# Minibinder design against a YCII-related domain-containing protein

The target was a YCII-related domain-containing protein from Actinomycetes.

Target sequence: MTRYLISFDDGAMDHIPDGDWPAVGEAAHAVTREAIAAGVWVFGGGLERQRASIVATDGTVTDGPFPETKEVVGGFCVVDVPTREEALAWAARTAAACRCAQHVRELMADPETDELLRRAATSTTKES

Starting binder sequence: SEKKEEKAYTERMKLYEELKKKSPKAYKAFINVAAEMEISKNFDRELDDEDVKGLSDEQVELAKKFLKKQIEIVKAAQ

Here is the predicted structure of the unmutated complex.
């Protein structure tokens, strides 16, 4: 199982007529429910179209994006699937639902963080 | 193990394709319950009246049959 980032550019959904937004939302949530039911959904969501900020290594905050920035993420999800072909299949369902192209990128493995999250989840499920 | 998770995923995806072809309405009800089971980690949940609202008796039985199959796949992978 490998994690993949599926994302679309900010502005990629601007061509969608206002009257279609309820149908687009329903279609997108249907794909999300399928991914959850399959046990592959990690997390995701749309990003607000608000002012971006850049935080430097010394903590200085300036307005973003960088002048050379060509792509800004508008929304994303992370799925955990057996192969890249399966990630592309989920991206295709998402692209049809959202009516925009989806970028697919593999996340690096992080066993240390995965173990921390596994331990936290075990502790939470015993509380009730 | 990773092999058990991959096998369980593949088997689940086969169930989804089969049920979707048989009845889109039963499939939608099945997916809603299966997603809830994954969120809650409660795989002993049964369909209730709200889950099957608007389905025929045949569609309800089909959703129940496929939900039972999914629970078996998930439990075998644990």
């Amino acid at each position: 199982m490998t994690r993949y980032l599926i994302s679309f550019d900010d502005g990629a959904m601007d061509h969608i007529p206002d009257g279609d937004w309820p149908a687009v939302g329903e279609a997108a949530h249907a794909v999300t429910r399928e991914a959850i039911a399959a046990g592959v959904w990690v997390f995701g969501g749309g990003l607000e179209r608000q002012r971006a900020s850049i935080v430097a290594t010394d903590g200085t905050v300036t307005d973003g994006p960088f002048p050379e920035t060509k792509e800004v993420v508008g929304g994303f999800c992370v799925v955990d699937v057996p192969t890249r072909e399966e990630a592309l299949a989920w991206a295709a369902r998402t692209a049809a639902a959202c009516r925009c192209a989806q970028h697919v990128r593999e996340l690096m493995a992080d066993p240390e963080t995965d173990e921390l999250l596994r331990r936290a989840a075990t502790s939470t499920t015993k509380e009730s | 193990s990773e092999k058990k998770e991959e096998k369980a995923y593949t088997e689940r995806m086969k169930l989804y394709e089969e049920l979707k072809k048989k009845s889109p309405k039963a499939y939608k009800a099945f997916i809603n319950v299966a997603a809830e089971m994954e969120i809650s980690k409660n795989f002993d949940r049964e369909l209730d009246d709200e889950d099957v609202k608007g389905l025929s008796d045949e569609q309800v039985e089909l959703a129940k049959k496929f939900l039972k199959k999914q629970i078996e796949i998930v439990k075998a992978a644990q």

All structures and outcomes were computed rather than measured, with each effect judged by comparing how the interfaces of two designs were rated in a structure prediction.

## 1. Glu6→Asp + Asn32→Tyr + Ala35→Val

In the starting binder, Glu6 on helix 1 rested against target Pro82. On helix 2, Asn32 grazed target Arg33, and Ala35 sat against target Arg33, Ile36 and Ala37.

The variant came out behind the starting design in the prediction. Asp6 and Val35 kept the same partners, and Tyr32 packed and hydrogen-bonded with target Arg33, but binder Gln70 lost its hydrogen bond to the backbone of target Ala37. The extra bulk on helix 2 may have shifted the binder, although no single replacement could be blamed.

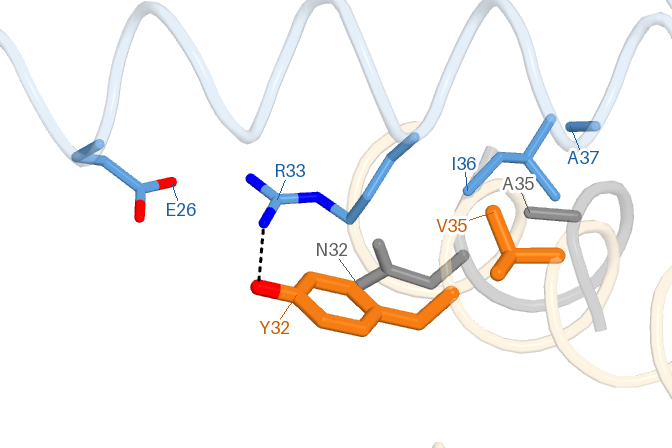
Ala35→Val and Asn32→Tyr, with old side chains in gray, new ones in orange, and target Glu26, Arg33, Ile36 and Ala37 in blue. Throughout, dashed lines are the polar contacts of just the one model drawn; the discussion ignores those that don't recur across predictions.

## 2. Tyr16→Asn

Tyr16, on binder helix 1, lay against target Ala37 and Ala38 and hydrogen-bonded to their backbone.

Predicted affinity decreased. Asn16 only just reached target Ala38, and a new salt bridge between binder Glu17 and target Arg93 did not compensate. A short polar side chain probably could not cover the two alanines as the ring had.

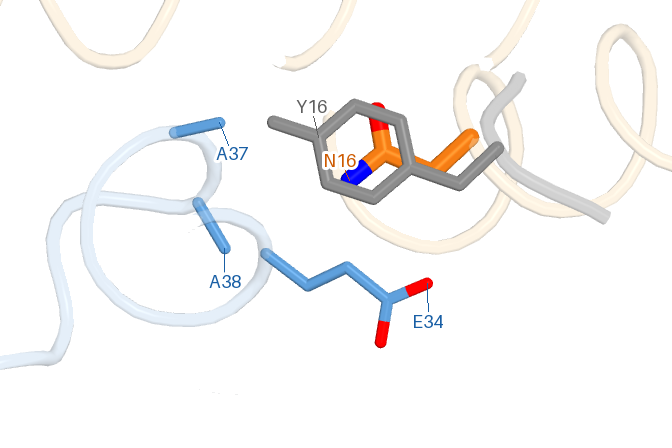
Tyr16→Asn with target Glu34, Ala37 and Ala38.

## 3. Ile31→Ser

From binder helix 2, Ile31 packed against Arg33 and Glu34 in a target helix.

This replacement was predicted to be very harmful, and the binder could no longer be placed reliably on the target. Arginine and glutamate carry nonpolar carbons beneath their charged tips, and serine was probably too small and polar to cover them.

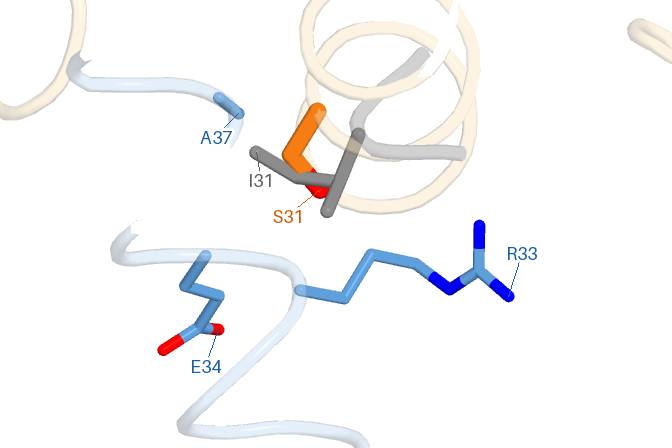
Ile31→Ser with target Arg33, Glu34 and Ala37.

## 4. Met13→Trp

Met13, on binder helix 1, leaned on target Trp90.

Predicted affinity decreased sharply, and the model gave no dependable arrangement of the complex. The large, rigid indole may not have fitted a space to which flexible methionine could adapt.

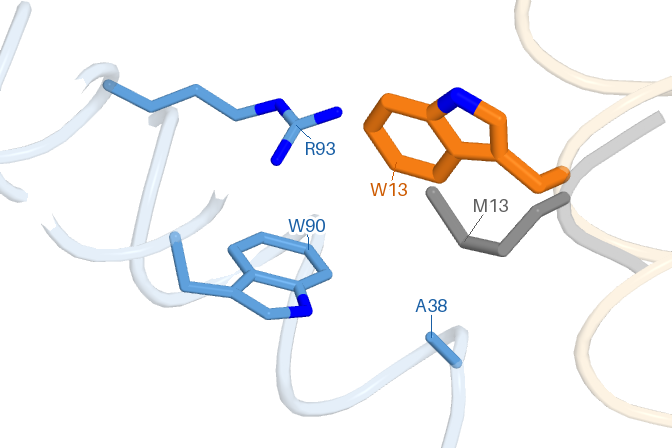
Met13→Trp with target Ala38, Trp90 and Arg93.

## 5. Glu5→Arg + Glu6→Ala

Both glutamates sat early in binder helix 1, where Glu5 brushed target Met1 and Glu6 packed against target Pro82.

The pair was predicted to be helpful, and this variant replaced the starting design as the current lead. Arg5 lay against target Met1 and formed a salt bridge with target Asp80, while Ala6 kept the proline contact. Trading two negative charges for a positive one near an aspartate plausibly explained the gain, though neither replacement was tested alone.

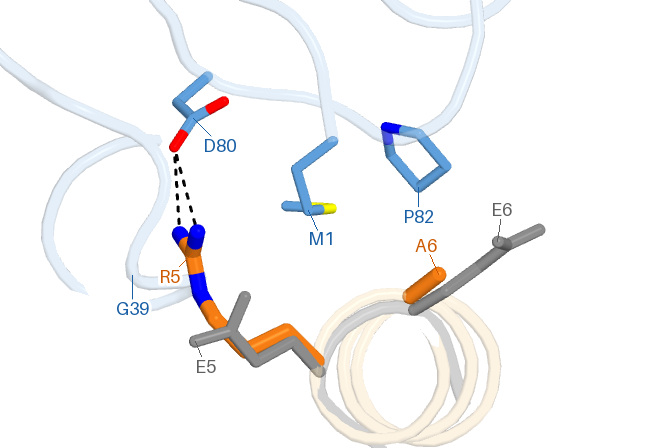
Glu6→Ala and Glu5→Arg with target Met1, Gly39, Asp80 and Pro82.

## 6. Val52→Ile

Val52 lay in a binder loop and made no lasting contact with the target.

The replacement was predicted to be harmless, about level with the current lead, and was not kept. Ile52 also had no steady partner on the target, which probably explained the lack of effect. Binder Asn32 lost a hydrogen bond to target Arg33 at no apparent cost.

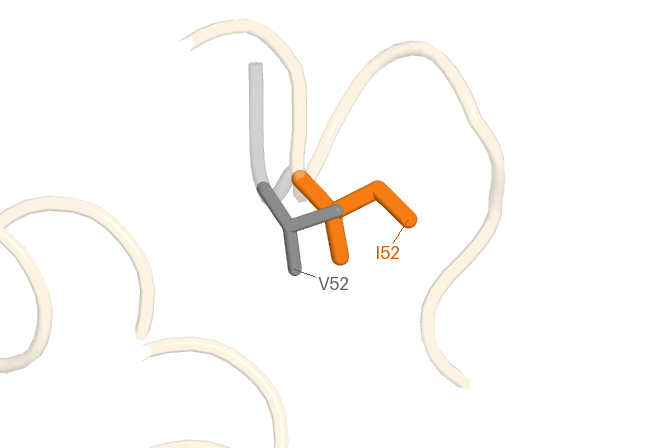
Val52→Ile, with no target residue near enough to be drawn.

## 7. Met13→Leu

In the current lead, binder Met13 still rested on target Trp90.

Leucine came out behind in the prediction. It made only glancing contact with Trp90, and packing was lost between binder Ile31 and target Arg33 and between binder Ala34 and target Ala37, although binder Lys20 gained a salt bridge with target Glu34. Together with the tryptophan variant, this suggested that the site needed methionine's slender reach as well as its nonpolar character.

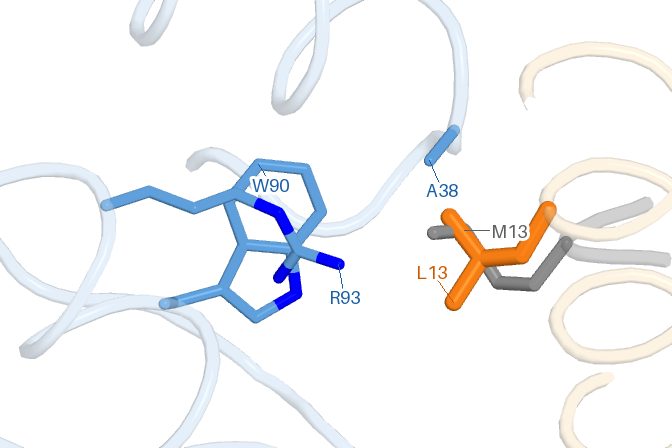
Met13→Leu with target Ala38, Trp90 and Arg93.

## 8. Ile31→Tyr

Ile31 of the current lead touched target Arg33, Glu34 and Ala37.

With tyrosine there, predicted affinity decreased. Tyr31 kept the first two partners but lost Ala37. Binder Tyr9 also lost its packing against target Ala38 and its hydrogen bond to target Glu86, while binder Glu17 gained a salt bridge with target Arg93. Since serine had also fared poorly, a medium-sized nonpolar side chain seemed to fit this position best.

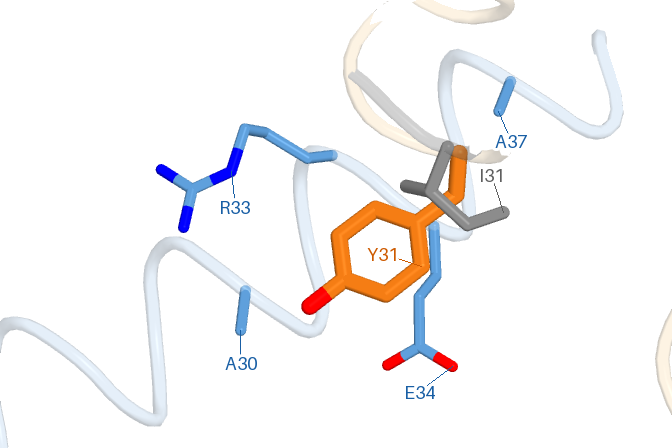
Ile31→Tyr with target Ala30, Arg33, Glu34 and Ala37.

## 9. Ala6→Val + Tyr9→Phe + Ile39→Lys

Tyr9, on binder helix 1, nestled among target Ala38, Val40, Pro82 and Glu86, and hydrogen-bonded to Glu86 and Trp90. Binder Ala6 touched target Pro82, and Ile39 on helix 2 touched target Ile36.

The combination was predicted to be very harmful and left the binder's placement uncertain. Phenylalanine lacks tyrosine's hydrogen-bonding hydroxyl, lysine put a charge at a nonpolar contact, and valine suits a helix less well than alanine. Any of these could have contributed.

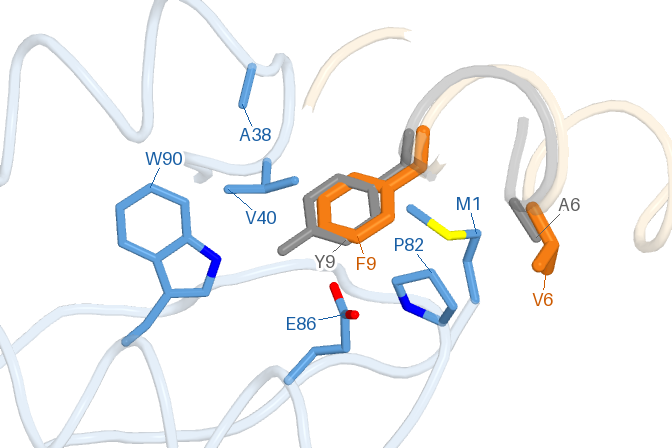
Tyr9→Phe and Ala6→Val with target Met1, Ala38, Val40, Pro82, Glu86 and Trp90.

## 10. Arg5→His + Arg12→Ala + Ala35→Lys

Binder Arg5 touched target Met1 and paired with target Asp80. Arg12, also on helix 1, hydrogen-bonded to the backbone of target Ala37 and Ala38 and packed against the latter. Binder Ala35 sat against target Ile36 and Ala37.

The variant came out far behind in the prediction, with no trustworthy model of the complex. Removing both arginines probably cost their polar contacts, and lysine may have crowded the target helix, but these effects could not be separated.

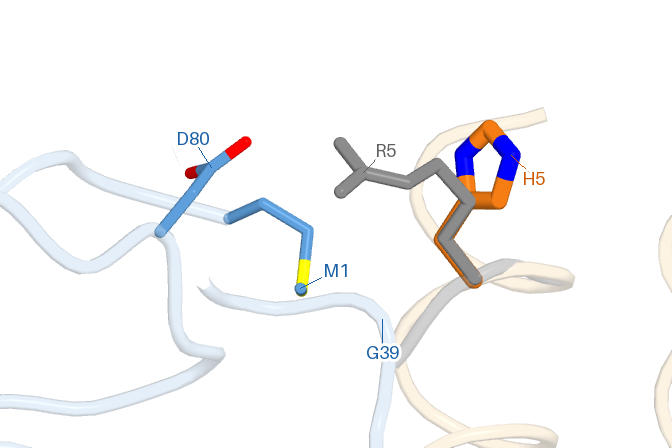
Arg5→His, laid onto the earlier design's pose, with target Met1, Gly39 and Asp80.

## 11. Tyr9→Val + Tyr27→His + Glu38→Val

Binder Tyr9 spanned target Ala38, Val40, Pro82, Glu86 and Trp90. On binder helix 2, Tyr27 packed and hydrogen-bonded with target Glu34, and Glu38 lay against target Ile36, Ala37 and Gly39.

Together these replacements were predicted to be harmful. On the target, Val9 reached only Val40 and Pro82, His27 scarcely met Glu34, and Val38 lost Gly39. Binder Ala34 also left target Ala37, while binder Glu17 paired with target Arg93. The smaller side chains probably left too much of the surface uncovered.

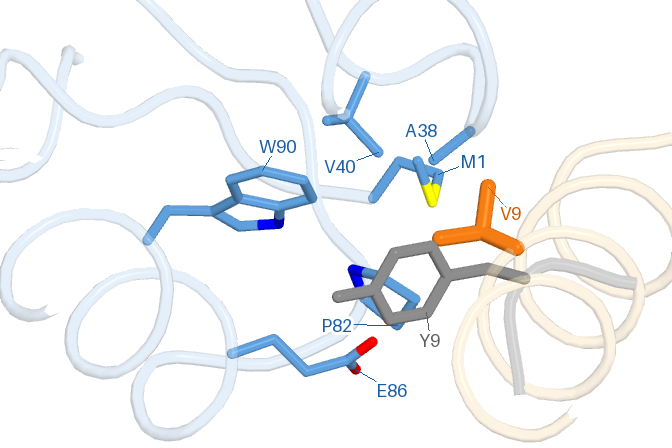
Tyr9→Val with target Met1, Ala38, Val40, Pro82, Glu86 and Trp90.

## 12. Tyr9→His + Arg12→Trp + Ile31→Tyr

Binder Tyr9 occupied the patch around target Pro82, Glu86 and Trp90, Arg12 held the backbone of target Ala37 and Ala38, and Ile31 covered target Arg33, Glu34 and Ala37.

A large decrease in predicted affinity followed, and the new contacts could not be assigned with confidence. Ile31→Tyr alone had done less damage, so one or both helix 1 replacements probably added to the loss, perhaps by disrupting hydrogen bonds.

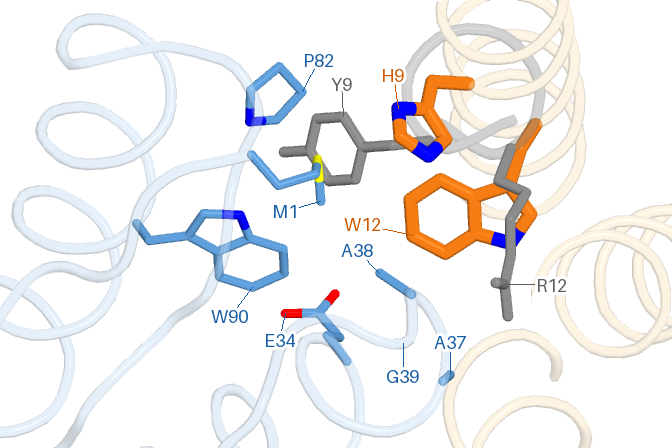
Tyr9→His and Arg12→Trp, laid onto the earlier design's pose, with target Met1, Glu34, Ala37, Ala38, Gly39, Pro82 and Trp90.

## 13. Tyr16→Phe

Binder Tyr16 still packed against target Ala37 and Ala38 and hydrogen-bonded to their backbone.

Predicted affinity increased, and the variant became the current lead. Phe16 gave up the hydrogen bonds but stayed against both alanines. Set beside the asparagine variant, this suggested that the ring was what mattered, and that the hydroxyl's bonds may not have repaid the cost of burying a polar group.

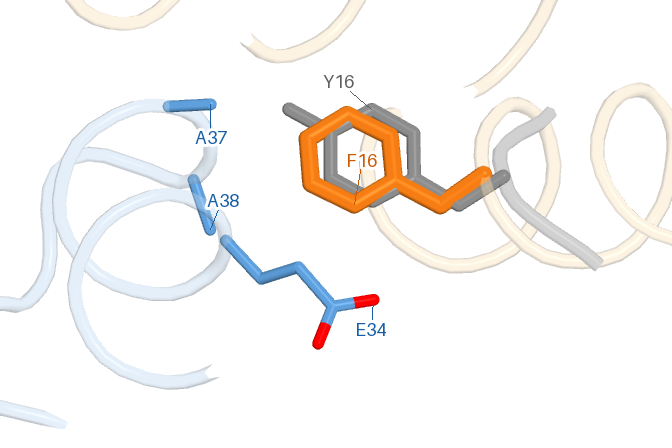
Tyr16→Phe with target Glu34, Ala37 and Ala38.

## 14. Thr10→Phe + Tyr27→Phe + Glu58→Lys

Neither Thr10 on binder helix 1 nor Glu58 on helix 3 touched the target consistently. Binder Tyr27 packed and hydrogen-bonded with target Glu34.

The variant came out ahead in the prediction, and all three replacements entered the current lead. Phe10 reached target Pro82 and Glu86, Phe27 stayed against target Glu34 without the hydrogen bond, and Lys58 made no steady contact. Binder Lys20 gained a salt bridge with target Glu34, while binder Ile31 lost target Arg33, and binder Ala34 and Ala35 lost target Ala37. The added aromatic packing at position 10 was a plausible source of the gain, but no variant isolated it.

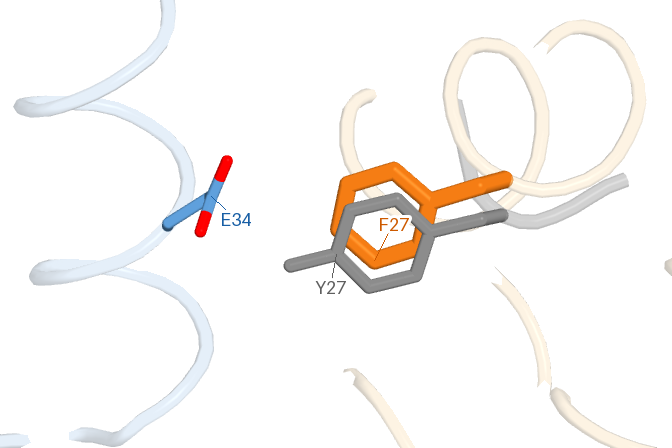
Tyr27→Phe with target Glu34.

## 15. Glu38→Pro + Ile39→Met

On binder helix 2, Glu38 lay against target Ile36 and Ala37, and Ile39 also touched Ile36.

The pair was predicted to be very harmful. Pro38 retained only target Ile36, and Met39 had no stable contact with the target. Binder Ile31 traded target Ala37 for Arg33, and binder Asn32 lost its hydrogen bond to that arginine. Proline cannot donate a backbone hydrogen bond and may have distorted the helix, though the lost isoleucine packing could also have mattered.

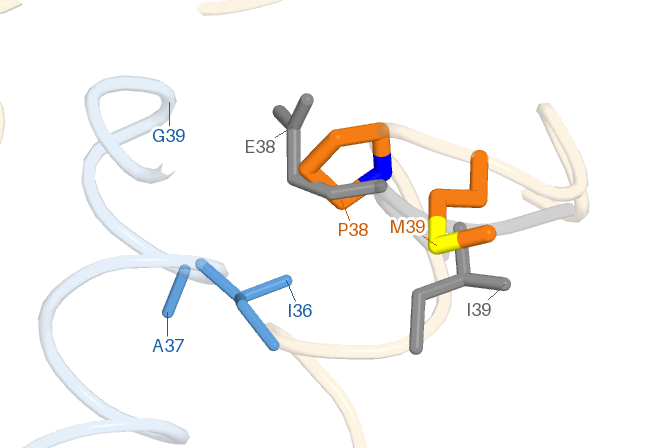
Glu38→Pro and Ile39→Met with target Ile36, Ala37 and Gly39.

## 16. Phe10→Arg + Glu38→Gln + Glu61→Lys

Binder Phe10 covered target Pro82 and Glu86, and binder Glu38 touched target Ile36 and Ala37. Glu61, on binder helix 3, had no regular partner on the target.

Predicted affinity decreased relative to the current lead. Arg10 kept the proline contact and formed a salt bridge with target Glu86, but binder Tyr9 lost its hydrogen bond to that glutamate. Gln38 kept both partners, and binder Ile31 and Ala35 regained target Arg33 and Ala37, respectively. Arginine may have competed with Tyr9, although the other replacements could have shared responsibility.

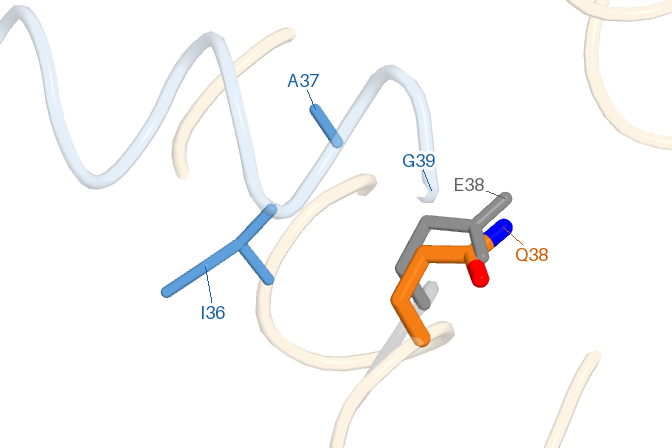
Glu38→Gln with target Ile36, Ala37 and Gly39.

## Final design

The best design was variant 14, which came out far ahead of the start in the prediction and had a confidently modelled interface. It carried Glu5→Arg + Glu6→Ala + Thr10→Phe + Tyr16→Phe + Tyr27→Phe + Glu58→Lys.

Final binder sequence: SEKKRAKAYFERMKLFEELKKKSPKAFKAFINVAAEMEISKNFDRELDDEDVKGLSDKQVELAKKFLKKQIEIVKAAQ

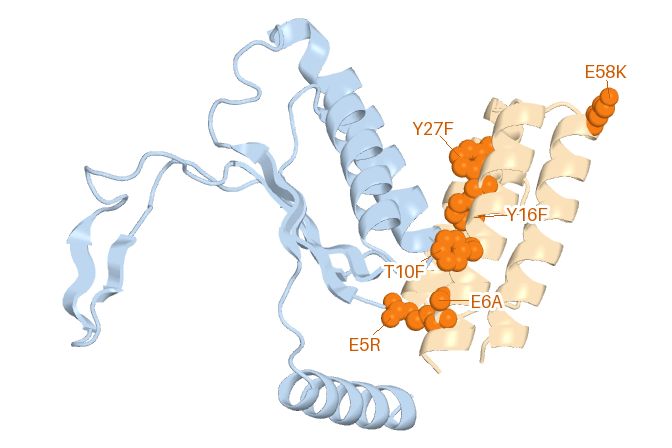
The whole final complex, with the target in pale blue, the binder in pale orange, and side chains that differ from the start as orange spheres.

## What the predictions favored

Binder helices 1 and 2 carried most of the interface. On helix 1, single replacements favored methionine at position 13, against target Trp90, and phenylalanine at 16, over target Ala37 and Ala38. Combined replacements gave less direct support for arginine at 5 beside target Asp80, alanine at 6 and phenylalanine at 10 near target Pro82, and arginine at 12 on the backbone of target Ala38. They also pointed to tyrosine at 9, hydrogen-bonded to target Glu86 and Trp90.

On helix 2, the predictions most clearly favored isoleucine at 31, against target Glu34 and Ala37. The best design also placed phenylalanine at 27 against target Glu34, and surrounded target Ile36 with alanine at 35, glutamate at 38 and isoleucine at 39, although these positions were only varied in combination.

The predictions argued against small polar residues at binder positions 16 and 31, large aromatics at 13 and 31, and leucine at 13. More tentatively, they disfavored replacing Tyr9 or Arg12, putting arginine at 10, enlarging Ala35, or putting proline at 38.